# Designing a nanobody against KhpA

The target is the bacterial RNA-binding protein KhpA: MKDLLEFIITNLVSKPDAISIDEKSEDGNVDLILTVDPTDMGLIIGKNGQTIRAIRKLLTVRAIAENVRVNLQLVEPAGVTSTEVTSDK

The starting nanobody, numbered sequentially along its chain: QVQLQESGGGLVQAGGSLRLSCAASGTSRLVLLMGWYRQAPGKEREFVATIAYLGNTNYADSVKGRFTISRDNAKNTVYLQMNSLKPEDTAVYYCAVRLLGEGRKLYWGQGTQVTVSS

Co-folded model of the target and the binder:
């Protein structure tokens, strides 16, 4: 499951070298914790959350084949990338 | 052991072109991300371009429109077409790859010198 997520995200984002995926596995539950560059959060979520829902569905299909439950957690950025006022917006 | 073999560097006049190549071998893992980084004397290594297995490309702002990255998955080879070269592009260019399933581990080439004279 971790490799499937890594493959998908690396092919979607503008800063693939910033990707980090942590896996925590306990009692048939797999938690995948995805970190990306804050500028890529919109790409992963997609319009109306459509992209992230599709990703979660693919992970669920894989989890069923492996007889586990999966949860995907996006690490929210420290919230102020837009304050990086390197430009005068 | 993963091996990266770079080629295509050299000396060229400003406004000229060069094409860099880098072949990855020594692994059965999918080469997920391939890219180029550069380091000029006295400066830190900086990102130039990456290309993921399905063709997702990303470029540094300083090279957009002038450089084109591509890859041949059958040969595990990445290319960098460098057009409209400027003296500021002078650096050692390093090939780097990331394999699927090894986290953020990068494998680096030994580098190839690109020198752009005015």
């Amino acid at each position: 499951m971790k490799d499937l997520l890594e493959f998908i995200i690396t092919n979607l984002v503008s800063k693939p070298d910033a990707i980090s995926i942590d896996e925590k596995s306990e009692d048939g539950n797999v938690d995948l914790i995805l970190t990306v560059d804050p500028t890529d959060m919109g790409l992963i979520i997609g319009k109306n959350g459509q992209t992230i829902r599709a990703i979660r569905k693919l992970l669920t299909v894989r989890a069923i084949a492996e007889n586990v439950r999966v949860n995907l957690q996006l690490v929210e950025p420290a919230g102020v990338t837009s304050t990086e006022v390197t430009s005068d917006k | 052991q993963v091996q990266l073999q770079e080629s295509g560097g050299g000396l060229v006049q400003a406004g000229g072109s060069l094409r860099l190549s880098c072949a990855a071998s020594g692994t059965s893992r999918l080469v997920l991300l391939m890219g180029w980084y550069r380091q000029a004397p006295g400066k830190e290594r900086e990102f130039v371009a990456t290309i993921a297995y399905l063709g997702n490309t990303n470029y540094a702002d300083s090279v957009k429109g002038r450089f084109t990255i591509s890859r041949d998955n059958a040969k595990n080879t990445v290319y960098l077409q460098m057009n409209s070269l400027k003296p500021e592009d002078t650096a050692v260019y390093y090939c780097a790859v990331r394999l699927l399933g090894e986290g953020r581990k990068l494998y680096w080439g030994q580098g190839t010198q690109v020198t752009v004279s005015s």

None of these binders has been made or tested, so every structure and binding effect is a prediction.

## Contacts from CDR3 and CDR2

Problem: Binder Arg98 hydrogen-bonds to the backbone of target Pro16, and Leu100 packs on target Asp3, Glu6 and Phe7. True or false: with R98K and L100Y, predicted binding falls below that of the template, our best design so far.

Solution: True. Lys98 forms a salt bridge with target Glu6, but Tyr100 and the Gly101 backbone both lose that residue. The bulky ring may fit poorly, though the substitutions can't be judged separately.

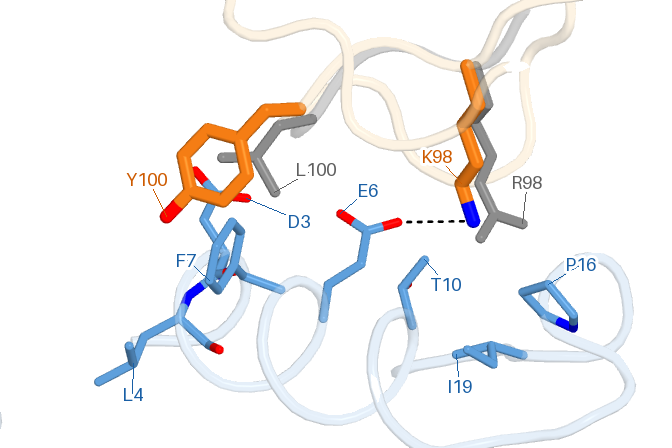
L100Y and R98K near target Glu6, Phe7 and Pro16, with old side chains gray, new ones orange and target residues blue. These views use one predicted model apiece and draw its polar contacts as dashes; only those that persist from model to model count as bonds in the text.

Problem: In CDR2, Ala52 rests on target Thr10 and Asn11, and Leu54 on target Phe7 and Asn11. Can you say whether A52T with L54T attaches better?

Solution: No, it is predicted to attach far less well, and finds no reliable placement. Threonine may crowd position 52 or offer too little nonpolar surface at 54.

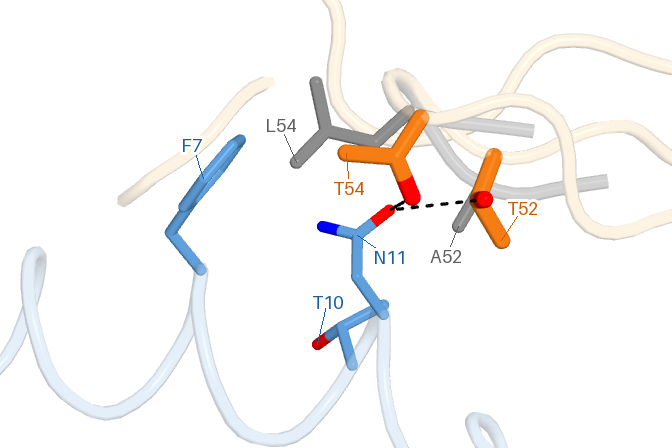
L54T and A52T beside target Phe7, Thr10 and Asn11.

Problem: Binder Gly55 only grazes target Asn11, and Leu106 has no lasting contact. How does the G55N, L106N mutant stack up against the template?

Solution: Ahead in the prediction, so it becomes the template. Neither asparagine adds a contact, but Arg98 now packs on target Asp17 and bonds to its backbone. The benefit may be indirect, through loop shape.

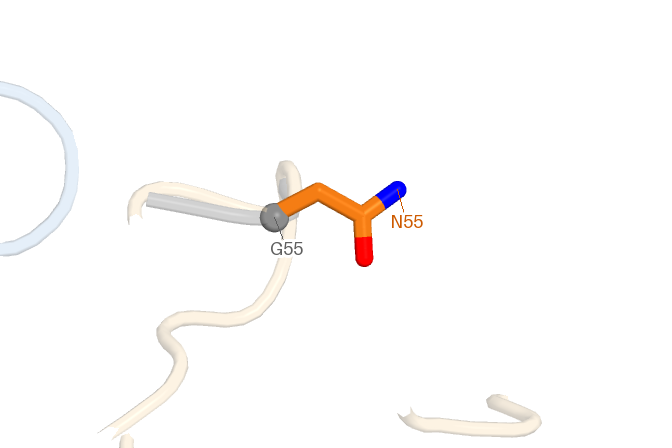
G55N, with no target residue close enough to draw.

## Around the target's first helix

Problem: Binder Leu100 covers target Asp3, Glu6 and Phe7; Gly101 makes a backbone bond to that glutamate, and Gly103 brushes it. True or false: L100V, G101I and G103E together weaken predicted binding.

Solution: True, by a lot. Val100 reaches only target Asp3, which Ile101 also touches. Glu103 pairs with target Lys2 but sits near the like charge of Asp22, and binder Arg98 loses target Asp17. Lost packing and repulsion may both contribute.

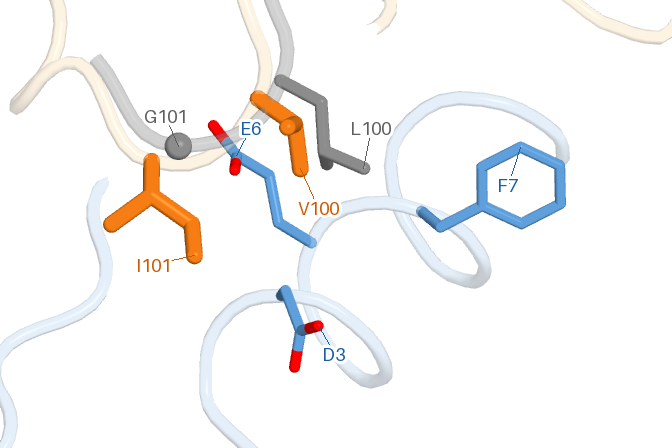
L100V and G101I beside target Asp3, Glu6 and Phe7.

Problem: Does L100M alone, replacing the leucine that spans target Asp3, Glu6 and Phe7, improve attachment?

Solution: No, predicted attachment is weaker. Met100 keeps only target Phe7, suggesting that leucine's branched shape matters as well as its hydrophobicity.

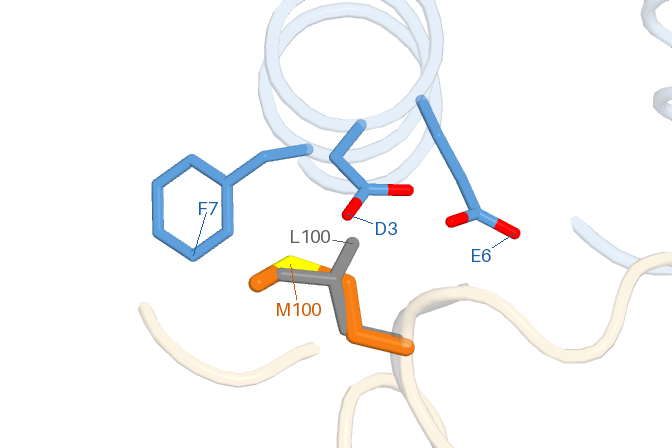
L100M beside target Asp3, Glu6 and Phe7.

Problem: Leu32 in CDR1 shares target Glu6 and Phe7 with binder Leu100, and also touches target Thr10. Where does L32Y with L100I stand against the template?

Solution: Far behind, by prediction. Both new residues miss target Phe7, Ile100 holds only target Asp3, and binder Leu33 loses target Thr10. The nonpolar cluster probably no longer fits the helix.

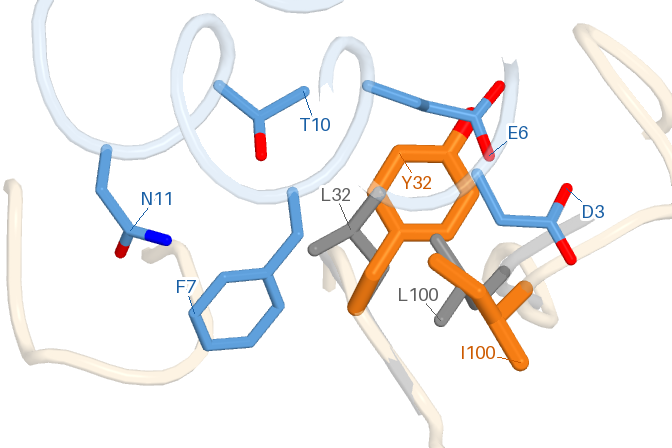
L32Y and L100I near target Glu6, Phe7 and Thr10.

## CDR2 and its CDR1 neighbors

Problem: Binder Leu30 touches target Phe7, while Asn56 bonds to the backbone of target Thr10, Asn11 and Val13. True or false: with L30I and N56I, modelled binding falls short of the template's.

Solution: True. Ile30 has no steady contact, and Ile56 merely packs on target Asn11, since its hydrocarbon side chain cannot hydrogen-bond. Either loss could matter.

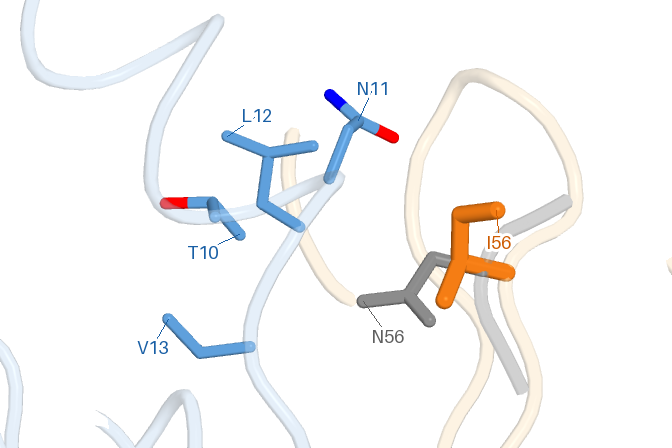
N56I beside target Thr10, Asn11, Leu12 and Val13.

Problem: Binder Leu30 meets target Phe7, Asn55 skims target Asn11, and Asn58 touches target Ser14 and bonds to the Val13 backbone. Would L30G, N55S and N58K attach better?

Solution: No, far less well in the model, which cannot place the binder confidently. Removing a side chain from target Phe7 is one plausible cause among the three substitutions.

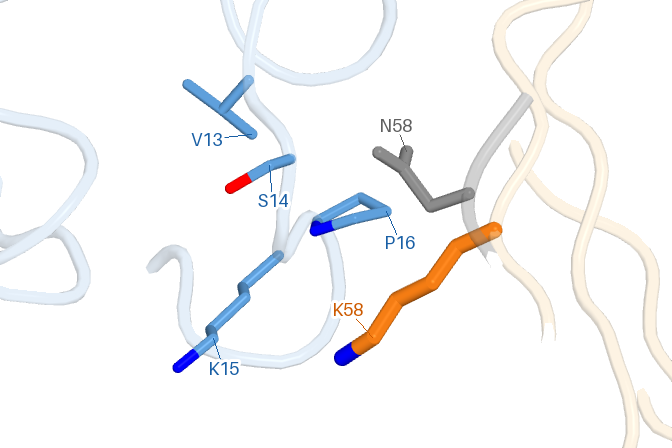
N58K near target Val13, Ser14, Lys15 and Pro16.

Problem: Binder Leu54 packs on target Phe7 and Asn11, with a backbone bond to the latter, which binder Asn55 hardly touches. How does L54Q with N55S compare?

Solution: It is predicted to fall far behind. Both positions keep their contacts, so those explain little, although Arg98 loses target Asp17. Polar glutamine may be a poorer partner for an aromatic ring.

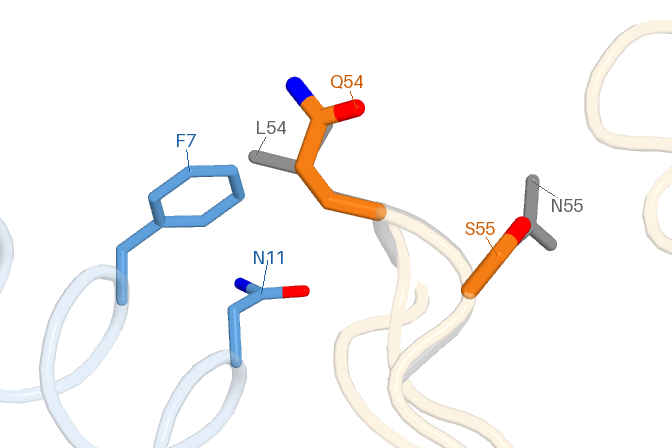
L54Q and N55S beside target Phe7 and Asn11.

## The target's loop and its flanks

Problem: Binder Asn56 and Asn58 bond to target backbone between Thr10 and Val13, and Arg98 holds target Asp17. True or false: N56R, N58S and R98K lower predicted binding.

Solution: False; it rises, and this mutant is the new template. Arg56 bonds to the backbone of target Leu12 and Val13, Ser58 to that of Ser14, and Lys98 keeps a salt bridge with target Asp17. Arginine's reach and hydrogen-bond donors may suit exposed carbonyls, but the credit belongs to the trio.

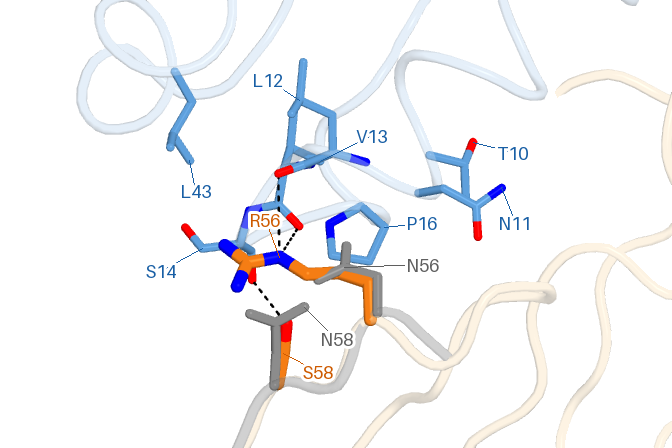
N56R and N58S near target Asn11, Leu12, Val13 and Ser14.

Problem: Binder Ser58 bonds to the backbone of target Ser14. Could you say whether S58R attaches better?

Solution: No, it is expected to attach less well. Arg58 keeps the bond and packs on target Lys15, while binder Arg104 loses its bond to target Asp17. A long, positive side chain may sit badly beside lysine.

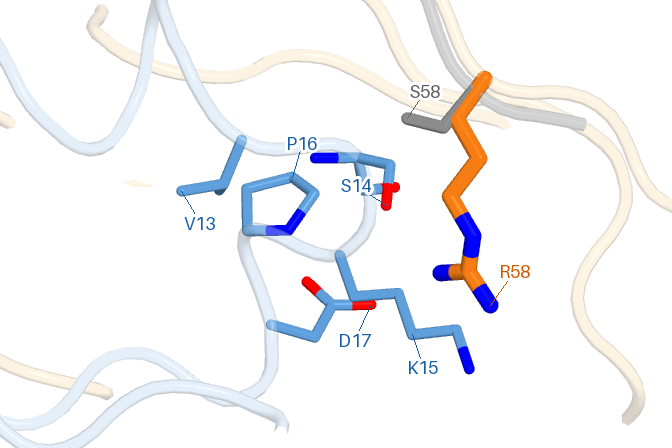
S58R near target Ser14, Lys15 and Asp17.

Problem: Binder Leu32, Tyr53 and Leu54 all press on target Phe7, and the last two make backbone bonds to target Asn11. How does the L32Q, Y53Q, L54I mutant measure up?

Solution: Far behind in the prediction, with no trustworthy binding position. Two polar replacements and a reshaped side chain probably disrupt the nonpolar patch.

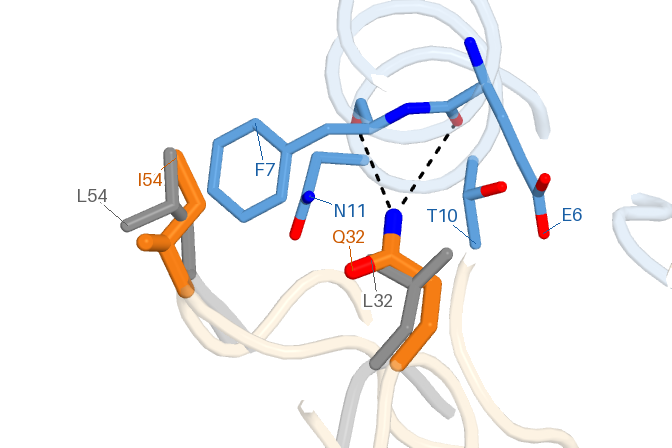
L32Q and L54I near target Glu6, Phe7, Thr10 and Asn11.

Problem: Binder Tyr53 makes a backbone bond to target Asn11, Asn55 grazes that residue, and Arg56 bonds to target Leu12 and Val13. True or false: Y53P, N55H and R56K reduce computed binding.

Solution: True. His55 stays marginal, Pro53 and Lys56 keep packing but lose the bonds, and Leu100 leaves target Phe7. Proline has no backbone NH and lysine fewer donors than arginine, which may explain the drop.

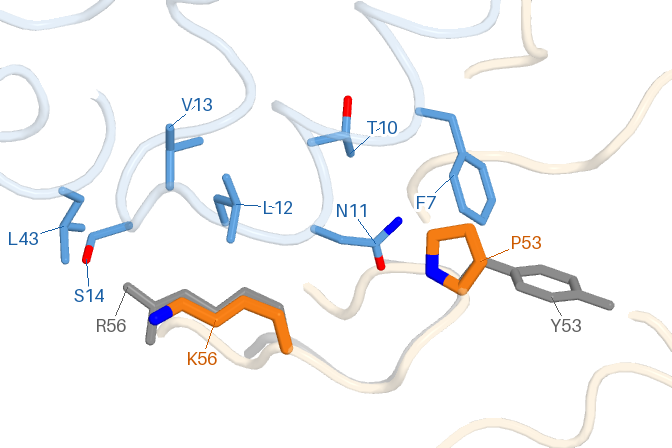
R56K and Y53P near target Phe7, Asn11, Leu12 and Val13.

Problem: Binder Leu33 lies against target Thr10 and Pro16. Does L33Y attach better?

Solution: No, predicted attachment is much weaker. Tyr33 touches the same residues, but Lys98 loses its salt bridge with target Asp17. The larger ring may push that pair apart.

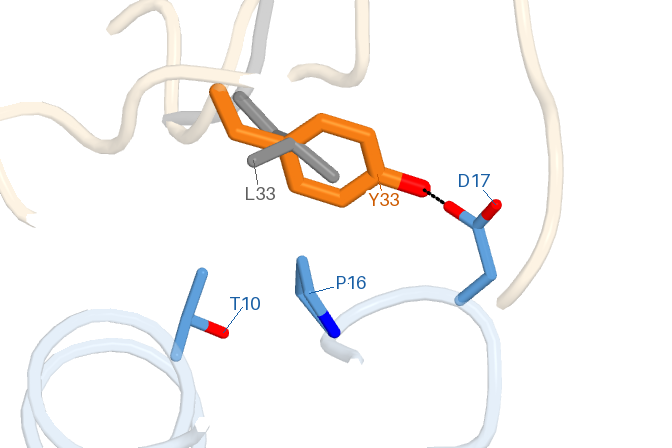
L33Y beside target Thr10, Pro16 and Asp17.

## The tip of CDR3

Problem: Binder Gly103 makes only glancing contact with target Glu6. How does G103N stack up?

Solution: Ahead in predicted binding, and it takes over as the template. Asn103 hydrogen-bonds to target Lys2. Binder Arg104 trades backbone bonds to target Asp17 and Ile19 for a salt bridge with Glu6 and a bond to Thr10. The neutral amide may anchor the loop in a better position.

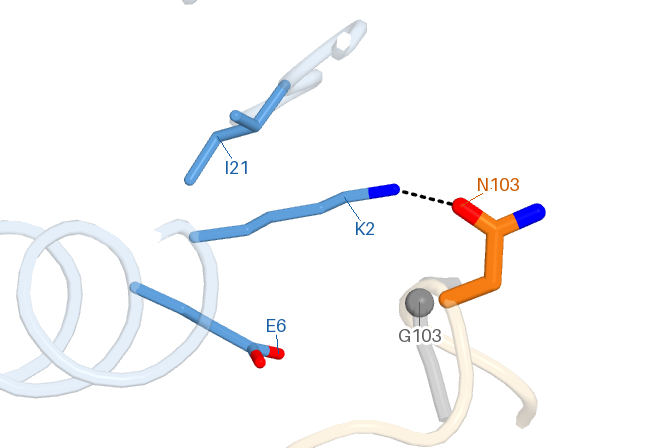
G103N near target Lys2, Glu6 and Ile21.

Problem: Binder Leu100 still spans target Asp3, Glu6 and Phe7. True or false: with L100R, predicted binding no longer matches the template's.

Solution: True, it is far weaker. Arg100 scarcely meets the two acids and misses the ring. Asn103 and Arg104 find new backbone partners, but the binder loses contacts with target Lys2, Phe7 and Ser14. Opposite charge apparently cannot replace leucine's fit.

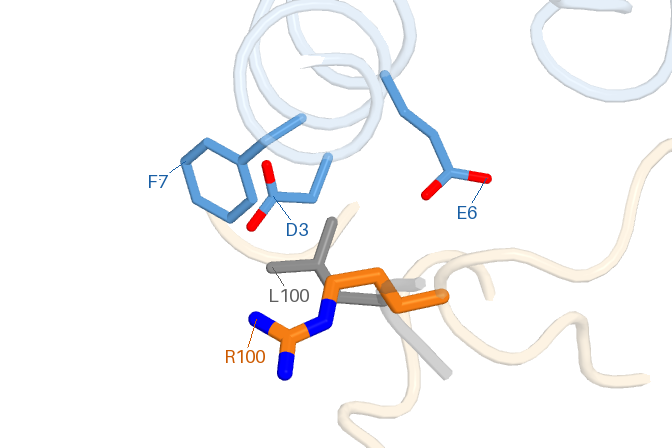
L100R beside target Asp3, Glu6 and Phe7.

Problem: Binder Asn103 bonds to target Lys2, and Arg104 engages target Glu6, Thr10, Pro16 and Ile19. Would N103S with R104G attach better?

Solution: No, less well according to the model. Both smaller residues only brush the target, probably too short to maintain the polar network.

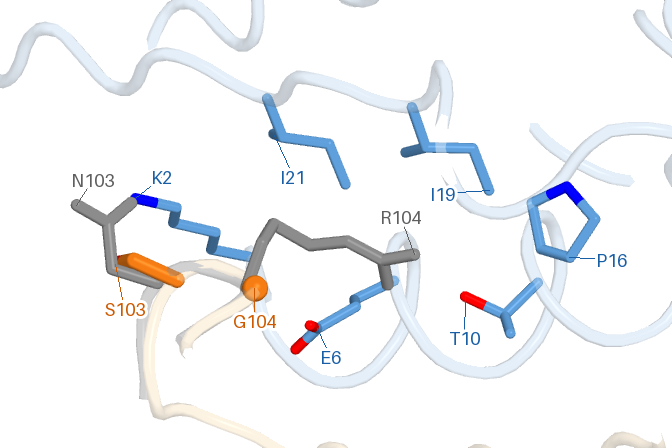
R104G and N103S near target Lys2, Glu6, Thr10 and Ile19.

## CDR2 beside target Asn11

Problem: Binder Ala52 nestles against target Thr10 and Asn11. How does A52S compare?

Solution: Roughly level in the prediction, so the template keeps alanine. Ser52 adds a hydrogen bond to target Asn11, and Arg56 now touches target Val13. The new bond may only repay the cost of stripping water from the hydroxyl.

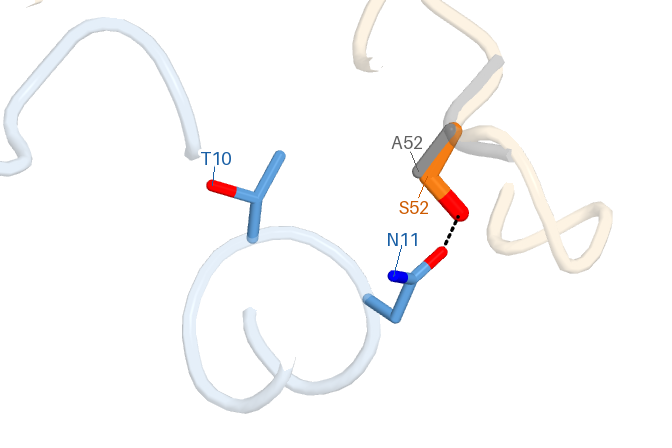
A52S beside target Thr10 and Asn11.

## What KhpA wants from a binder

The best design carries G55N, N56R, N58S, R98K, G103N and L106N. It has a confidently modelled interface and is predicted to bind far better than the starting nanobody.

Its sequence is: QVQLQESGGGLVQAGGSLRLSCAASGTSRLVLLMGWYRQAPGKEREFVATIAYLNRTSYADSVKGRFTISRDNAKNTVYLQMNSLKPEDTAVYYCAVKLLGENRKNYWGQGTQVTVSS

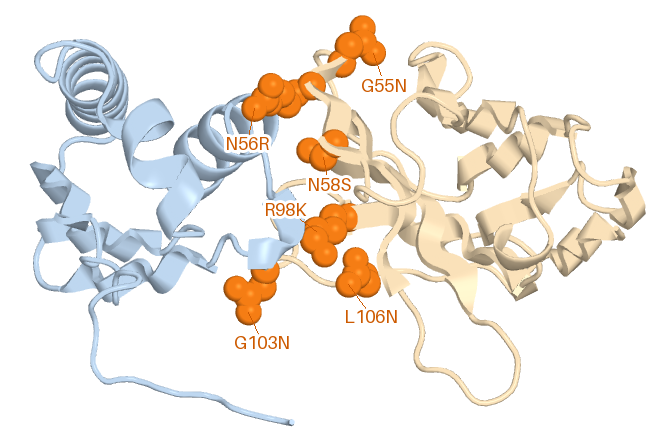
The final complex, with the target pale blue, the binder pale orange and side chains changed from the start as orange spheres.

The predictions favor a close nonpolar fit around target Phe7 and Thr10, supplied by binder Leu30, Leu32, Leu33, Tyr53, Leu54 and Leu100, with a small alanine or serine at 52. Every mutant replacing Leu100 fares worse, though only methionine and arginine are tried alone.

Around that core, they favor polar side chains that reach specific partners. Binder Arg56 and Ser58 bond to the target backbone from Leu12 to Ser14, while binder Lys98 and framework Tyr37 hold target Asp17. Binder Asn103 meets target Lys2, and binder Arg104 pairs with target Glu6.

They argue against tyrosine at binder position 33, arginine at 58 or 100, and shortening 103 and 104 together. Combinations that put polar residues on target Phe7 or remove CDR2's hydrogen bonds also look best avoided.